Editing a nanobody against a DUF7716 domain-containing protein

Target, a DUF7716 domain-containing protein: MLLTEVIEILEEFDVDQTIYVADNAPDAVAAVDYETDDGDIPASAKGMCYLLEVSRARDAIRVWSDWREGRQPTLDEKVQAVIYYAENDAFMPGTKRGG

Starting nanobody, numbered sequentially along the chain: QVQLVESGGGLVQAGGSLRLSCAASGIILSNGINGWYRQAPGKERELVAGIGNDDDDTYYADSVKGRFTISRDNAKNTVYLQMNSLKPEDTAVYYCAALESGRGGGDYWGQGTQVTVSS

Here is the predicted structure of the unmutated complex.
């Protein structure tokens, strides 16, 4: 799957699952699976890195919306919010320039 | 053990001011975002003001812009809501919330403080 495809169907995954990616790009190859007990990368995500938990991706999208008067994000805006969180350990700022 | 403790609520006449405080222990408020939410009887909880990892990154609901100011004192691990020009429609229970950044971060809420604005 691509990361954009994972985010498009994010609500279909279990909140306890984790998103893994080959790199931090919107078109990156991605996998969703449960974390192993040892913290090892699951077989489905071989050669990938931890991005963030499904629950945290949902949080990043919710915060994006809350800070914008409840506006529903587009798929691109959702992916940007998730990548921003993963790269910064911080939620995307509420102020948006250029609409 | 994480605790968020709100204070500063009470009864005030319309046009008055209140300052809410939320003191945190067990987490660092600036390692995440913080918000003040409010809930009036029969209404859904709404985000009133938010402050990001950067203290300059703030959000205000349209209903409170120009009247309310959120701020954070990182040395005291405390977030504030200065509420000026209060109106009866500001009457609600106000909740402090902290959404912790990073892997395994939590979503924490205070118990709430009542703000009542009389006409």
């Amino acid at each position: 799957m691509l990361l954009t495809e994972v985010i498009e169907i994010l609500e279909e995954f279990d909140v306890d699952q984790t998103i893994y990616v080959a790199d931090n790009a919107p078109d990156a190859v991605a996998a969703v699976d449960y974390e192993t007990d040892d913290g090892d990368i699951p077989a489905s995500a071989k050669g990938m890195c931890y991005l963030l938990e499904v629950s945290r991706a949902r949080d990043a999208i919710r915060v994006w919306s809350d800070w914008r008067e409840g506006r529903q994000p587009t798929l691109d805006e959702k992916v940007q919010a998730v990548i921003y969180y993963a790269e910064n350990d911080a939620f995307m700022p509420g102020t948006k320039r250029g609409g | 053990q994480v605790q968020l403790v709100e204070s500063g609520g009470g009864l005030v006449q319309a046009g008055g001011s209140l300052r809410l405080s939320c003191a945190a222990s067990g987490i660092i408020l600036s390692n995440g975002i913080n918000g003040w939410y409010r809930q009036a009887p029969g209404k859904e909880r709404e985000l009133v003001a938010g402050i990001g990892n950067d203290d300059d990154d703030t959000y205000y609901a349209d209903s409170v812009k120009g009247r309310f100011t959120i701020s954070r004192d990182n040395a005291k691990n405390t977030v504030y809501l200065q509420m000026n020009s209060l109106k009866p429609e500001d009457t609600a229970v106000y909740y402090c919330a902290a959404l912790e950044s990073g892997r395994g971060g939590g979503d924490y809420w205070g118990q709430g403080t009542q703000v009542t604005v009389s006409s």

All structures and outcomes here come from computation, and none has been measured in an experiment.

Round 1. In silico, the L99W variant's affinity falls far below that of the parent sequence, the best design so far and for now the starting nanobody. L99, in the binder's CDR3, packs against D59 on a target helix and F91 on a target loop. With tryptophan there, the complex has no reliable pose. The large, rigid indole may not fit a space that suits leucine.

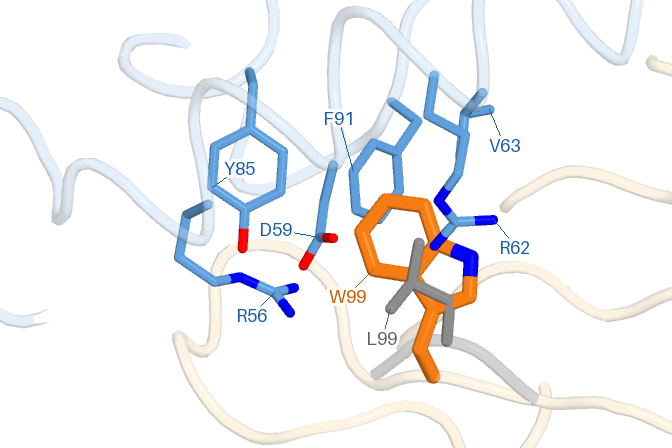
L99W laid onto the parent's pose near target D59, V63 and F91, with the old side chain gray, the new one orange and target residues blue, as in all the close-ups. Here and below, any dashes link polar atoms that lie close in one sampled model; the description keeps to bonds found in a majority of the models.

Round 2. For the G104V variant, predicted affinity holds steady. The backbone of CDR3 residue G104 hydrogen bonds to target E53, whereas valine makes no lasting contact and the pose shifts. Binder I33, N53 and D57 gain contacts with target D59, Y85 and A90, respectively. Binder Y37 and Y59 lose hydrogen bonds to target D66 and E69, and binder D62 leaves the like-charged E69. These changes seem to cancel, and the parent stays.

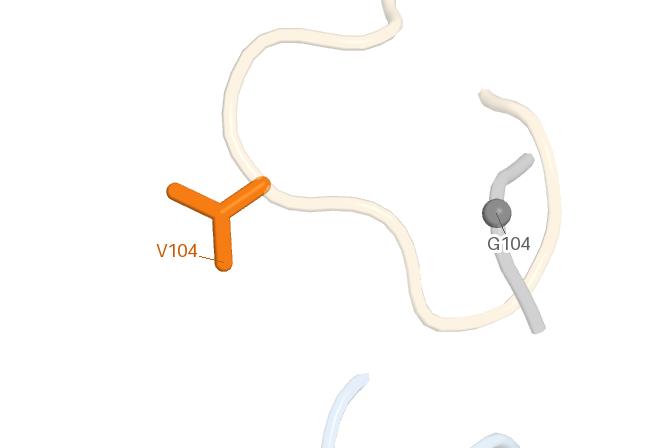
G104V with the old binder laid onto the new pose, where no target residue is close enough to be drawn.

Round 3. The N34S+R103S variant, set against the parent sequence, is predicted to be a much weaker binder. N34 in CDR1 has no steady target contact, but R103 in CDR3 forms a salt bridge with target E35 and lies against target Y50. Serine has neither the charge nor the reach for that, and no dependable pose emerges. Losing the arginine is the likelier cause, though the two edits are not tested apart.

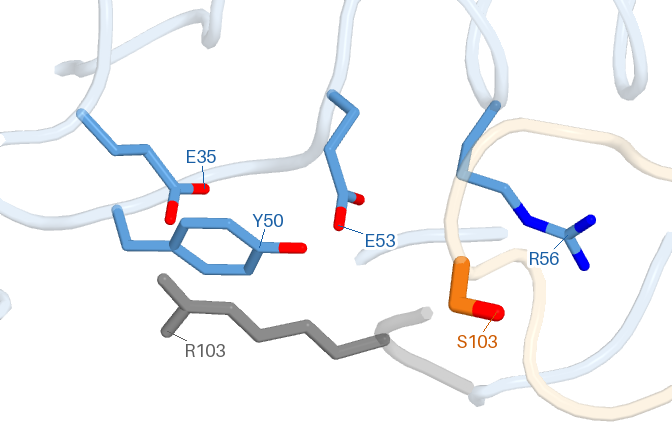
R103S laid onto the parent's pose, with target E35, Y50, E53 and R56.

Round 4. With I51L+G102S, affinity for the target is expected to drop sharply. I51 in CDR2 only grazes target W67, while the backbone of G102 in CDR3 hydrogen bonds to target Y85. The variant's placement is uncertain. Glycine can adopt backbone angles that other residues find costly, so serine might distort the loop, but this pair alone cannot assign the loss to either edit.

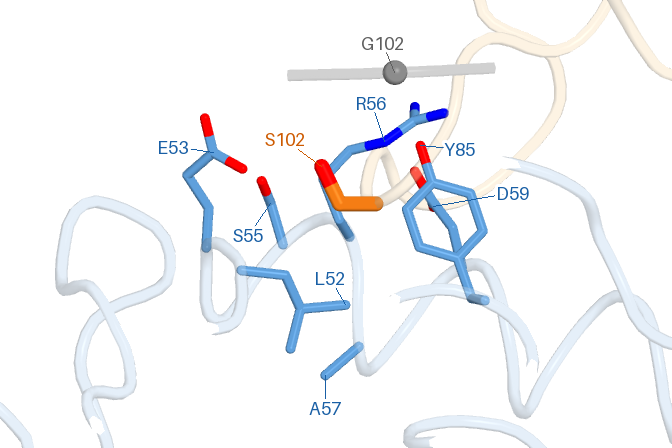
G102S laid onto the parent's pose, with target residues including E53, R56, D59 and Y85.

Round 5. I33A is predicted to bind less well than the parent sequence. I33 in CDR1 sits against target V63, W67 and F91, a hydrophobic patch formed by a helix and a loop. Alanine keeps just a methyl group, and the model no longer settles on a pose. The branched side chain of isoleucine is presumably needed to cover this patch.

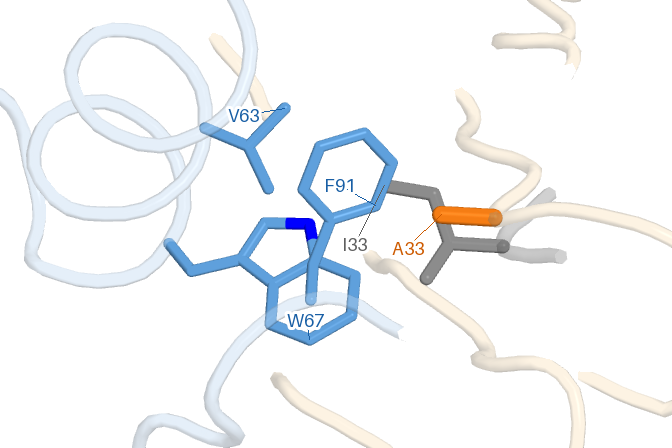
I33A with target V63, W67 and F91.

Round 6. In comparison to the parent sequence, the binder carrying D54S+L99F shows a predicted loss of affinity. D54 in CDR2 has no regular contact to give up, so suspicion falls on replacing the leucine that rests on target D59 and F91. There is no trustworthy pose to inspect. A flat ring may fit poorly here, as with tryptophan, although D54S could contribute too.

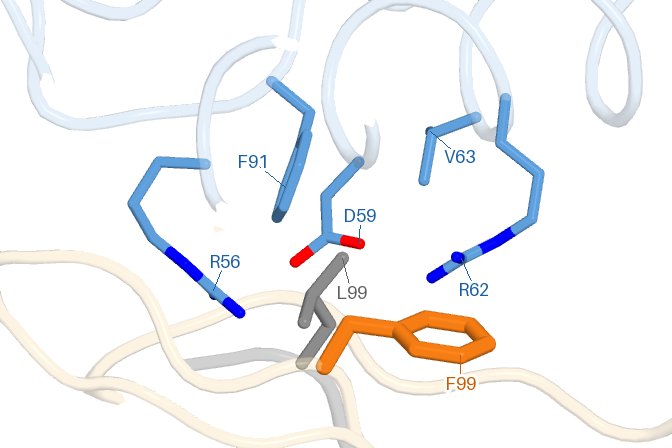
L99F with target R56, D59, R62, V63 and F91.

Round 7. In silico, affinity declines steeply for G52S+L99Y. G52 in CDR2 lies at the very edge of target W67, and L99 again gives up its place against target D59 and F91 to an aromatic residue. The variant cannot be placed with confidence. Tyrosine's ring and hydroxyl may be hard to accommodate, or serine may crowd its neighbors, and the result does not distinguish these possibilities.

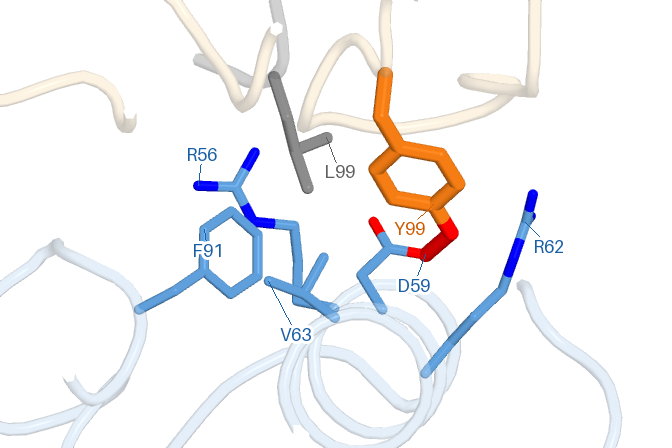
L99Y with target R56, D59, R62, V63 and F91.

Round 8. For the I51V+L99F variant, computed affinity declines. Valine shortens a CDR2 residue that hardly reaches target W67, and phenylalanine replaces the leucine on target D59 and F91. The pose is again unresolved. L99F has now fared worse with two different partner edits, which points toward the phenylalanine without isolating it.

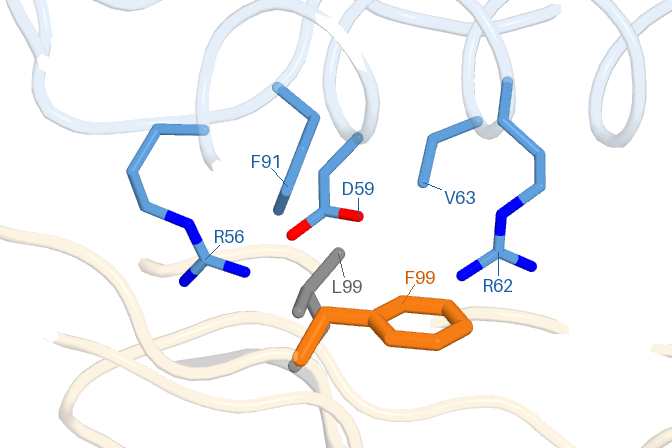
L99F, from the I51V+L99F variant, with target D59, R62, V63 and F91.

Round 9. Set against the parent sequence, E100M+S101E is expected to be a weaker binder. In CDR3, E100 hydrogen bonds to target R56 through its backbone, and S101 both packs against target D89 and hydrogen bonds to that residue's backbone. The variant has no clear pose. Methionine could in principle keep a backbone bond, whereas glutamate at 101 would bring a negative charge close to D89. That repulsion is plausible, but either edit could be responsible.

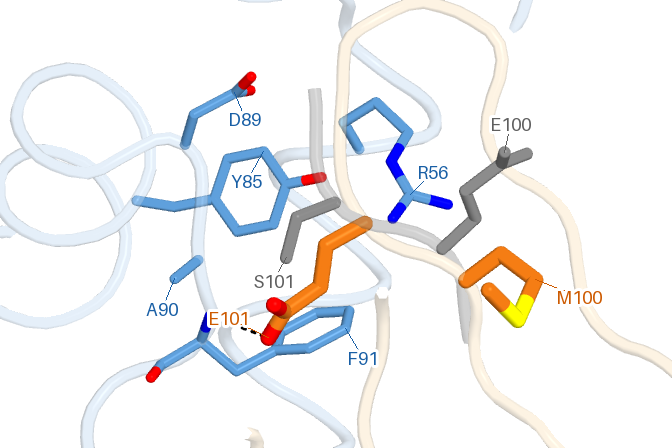
E100M+S101E with target R56, Y85, D89, A90 and F91.

Round 10. With I51L+N53L, affinity is expected to stay put. In CDR2, L51 brushes target W67 just as isoleucine does, and position 53 goes from packing on target A90 to only skimming it. Both positions seem to accept leucine, but with no gain the pair is not kept. The tolerance of I51L here also makes G102S the stronger suspect in round 4.

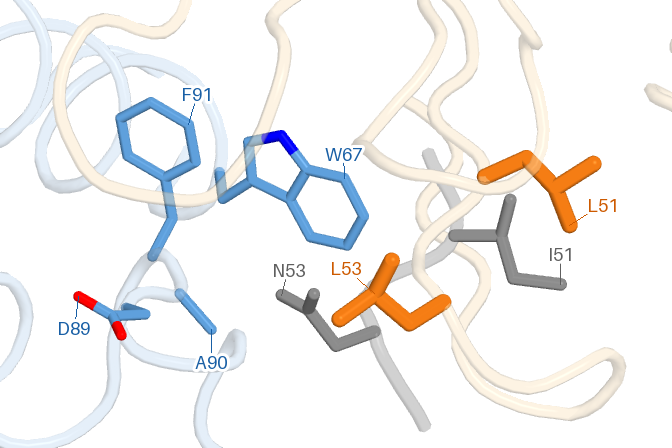
I51L+N53L with target W67, D89, A90 and F91.

Round 11. G102R is predicted to bind more weakly than the parent sequence. A positive charge near target D89 might look attractive, yet the variant yields no convincing pose. The parent's bond to target Y85 comes from the glycine backbone. Taken with G102S, this suggests that CDR3 needs glycine's flexibility or small size at this point.

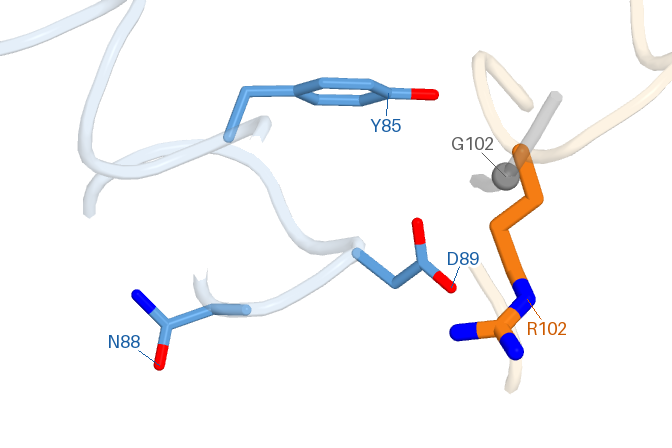
G102R laid onto the parent's pose, with target Y85, N88 and D89.

Round 12. Compared with the parent sequence, the binder carrying L99R+D107S shows a large loss of modelled affinity. These CDR3 edits remove the leucine on target D59 and F91 along with the aspartate that forms a salt bridge with target R62. No reliable pose remains. Both raise the binder's positive charge beside a helix bearing R56 and R62, which may be unfavorable, though their shares of the loss are unknown.

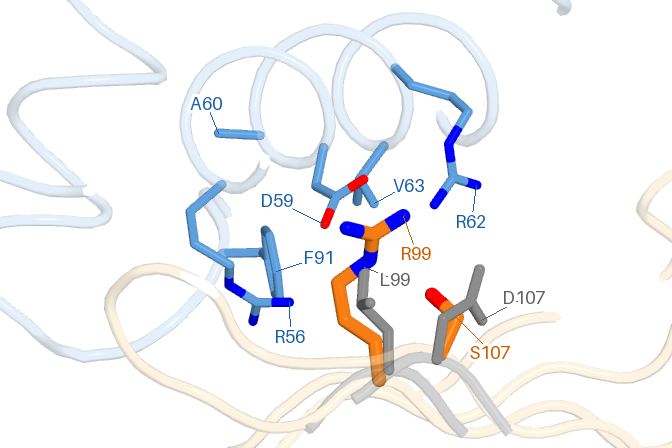
L99R+D107S laid onto the parent's pose, with target R56, D59, R62 and F91.

Round 13. In silico, the N53F variant's affinity falls below the parent's. N53 in CDR2 rests on A90 in a target loop, and with phenylalanine the binding mode becomes uncertain. Since leucine is tolerated in round 10, hydrophobicity alone is an unlikely explanation. The larger, stiffer ring may be too much for this spot.

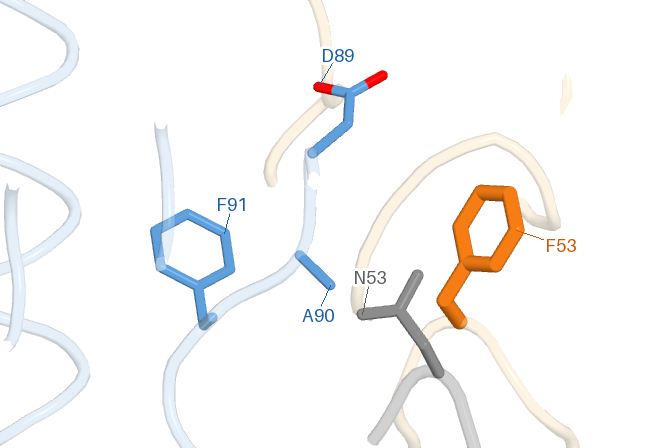
N53F with target D89, A90 and F91.

Round 14. For the G50A variant, predicted affinity declines sharply. G50 in CDR2 makes only glancing contact with target W67, and the alanine variant has no well-defined pose. So slight a contact does not explain so large a loss. All that can be said is that a methyl group here is unfavorable in this parent.

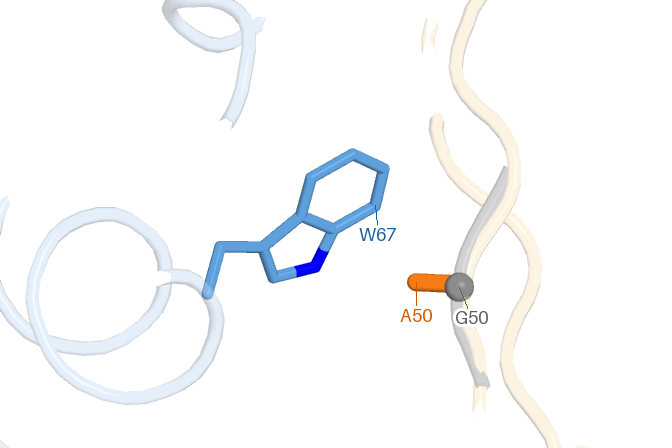
G50A laid onto the parent's pose, with target W67.

Round 15. The G50E+G105K variant, set against the parent sequence, is predicted to be a much stronger binder and becomes the new parent. Where glycine only grazes target W67, binder E50 packs against it and forms a salt bridge with target R62, despite lying near the like-charged target D66. K105 in CDR3 keeps the glycine's backbone hydrogen bond to target R56. Elsewhere, binder D57 and Y59 gain packing on target W67 and D66, respectively, and binder G102 adds a backbone-to-backbone bond with target D89. Framework Y37 loses its bond to target D66, and framework L47 leaves target D66 and W67. Glutamate offers reach and charge that alanine lacks, though this round alone cannot divide the credit between the edits.

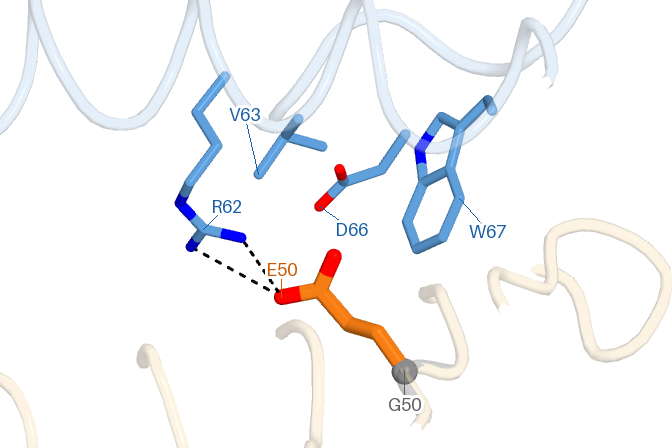
G50E with the old binder laid onto the new pose, showing target R62, V63, D66 and W67.

Round 16. With E50G, which keeps K105, affinity is expected to decrease greatly. The salt bridge to target R62 disappears, and packing on target W67 dwindles to a light touch. Binder Y37 and L47 return to target D66, and binder N53 to target A90. Meanwhile binder D57 loses a hydrogen bond to the backbone of target G94, binder Y59 leaves target D66, and binder G102 loses its bond with target D89. This reversion isolates E50: the gain depends on it, and G105K alone does not deliver it. E50 stays.

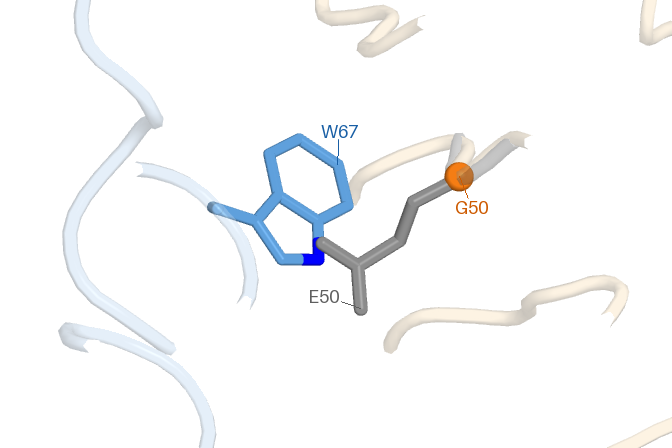
E50G with the old binder laid onto the new pose, showing target W67.

Round 17. L99R is predicted to bind far less well than the parent sequence. Arginine could in principle pair with target D59, but the variant finds no credible pose. It replaces leucine's compact nonpolar contact with target D59 and F91 by a long, charged side chain near target R56 and R62. As this edit is alone, it shows that position 99 can disfavor arginine without any change at D107.

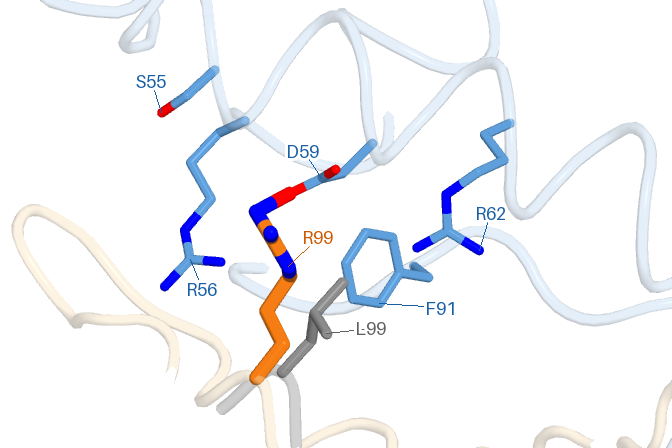
L99R with target S55, R56, D59, R62 and F91.

Round 18. In comparison to the parent sequence, the binder carrying G104R shows a predicted gain in affinity, and the edit is carried forward. In this parent, G104 only skims Y50 and E53 in the target's strands. Arginine forms a salt bridge with target E35 and packs on target Y50, while binder S101 gains packing on target A90. A long, positive side chain seems well suited to lying along the ring and reaching the acid. Valine, which brings no gain in the earlier parent, offers neither that length nor that charge.

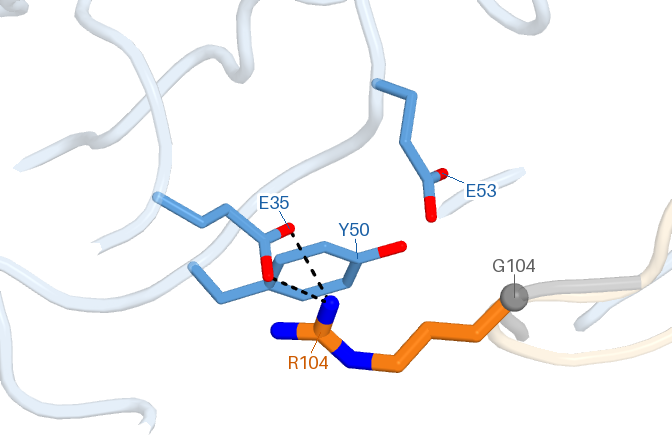
G104R with target E35, Y50 and E53.

Round 19. In silico, affinity for E50G+L99F falls far below the parent's. The binder gives up both the glutamate that engages target R62 and W67 and the leucine on target D59 and F91, and its pose is left undetermined. E50G alone causes a large drop in round 16, so the effect of phenylalanine cannot be read separately, but it clearly provides no rescue.

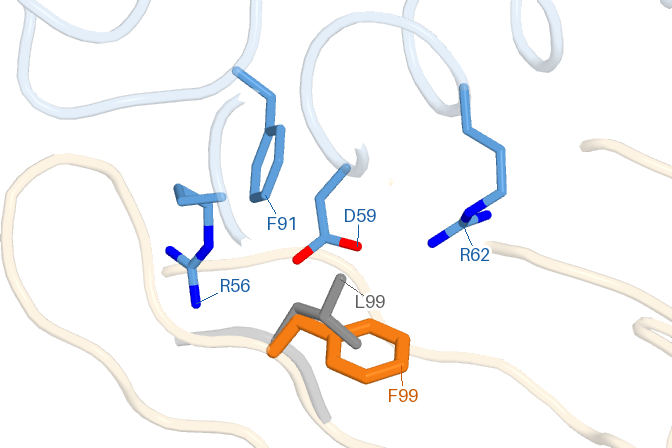
L99F laid onto the parent's pose, with target R56, D59, R62 and F91.

The best design overall is the round 18 sequence, G50E+G104R+G105K. It has a confidently modelled interface and is predicted to bind far better than the starting nanobody.

Final nanobody: QVQLVESGGGLVQAGGSLRLSCAASGIILSNGINGWYRQAPGKERELVAEIGNDDDDTYYADSVKGRFTISRDNAKNTVYLQMNSLKPEDTAVYYCAALESGRRKGDYWGQGTQVTVSS

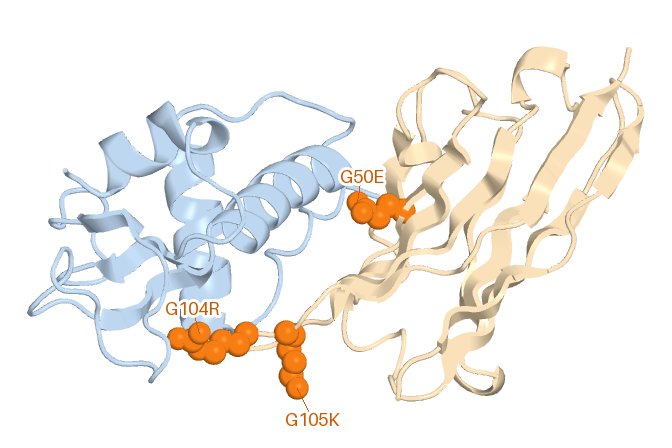
The final complex, with the target pale blue, the binder pale orange and the side chains that differ from the start as orange spheres.

The predictions favor a binder that covers the target's hydrophobic patch with aliphatic side chains: I33 on target V63, W67 and F91, and L99 on target D59 and F91. They also favor long, charged residues that both pack and form a salt bridge. Binder E50 does this with target W67 and R62, and binder R104 with target Y50 and E35. Binder R103 also rests on target Y50, while binder D57 and Y59 add contacts at target W67, G94 and D66.

CDR3 supplies backbone hydrogen bonds as well, from E100 and K105 to target R56 and from G102 to target Y85 and D89. Glycine looks preferable at 102, whereas lysine at 105 has no demonstrated benefit of its own. Binder D107 ends up paired with target R56, though close to the like-charged target D59.

On the binder, the predictions argue against alanine at 33, glycine or alanine at 50, phenylalanine at 53, arginine at 102, and tryptophan or arginine at 99. Phenylalanine or tyrosine at 99, glutamate at 101, and serine at 102, 103 or 107 also look unfavorable, with less certainty because each appears only alongside another edit.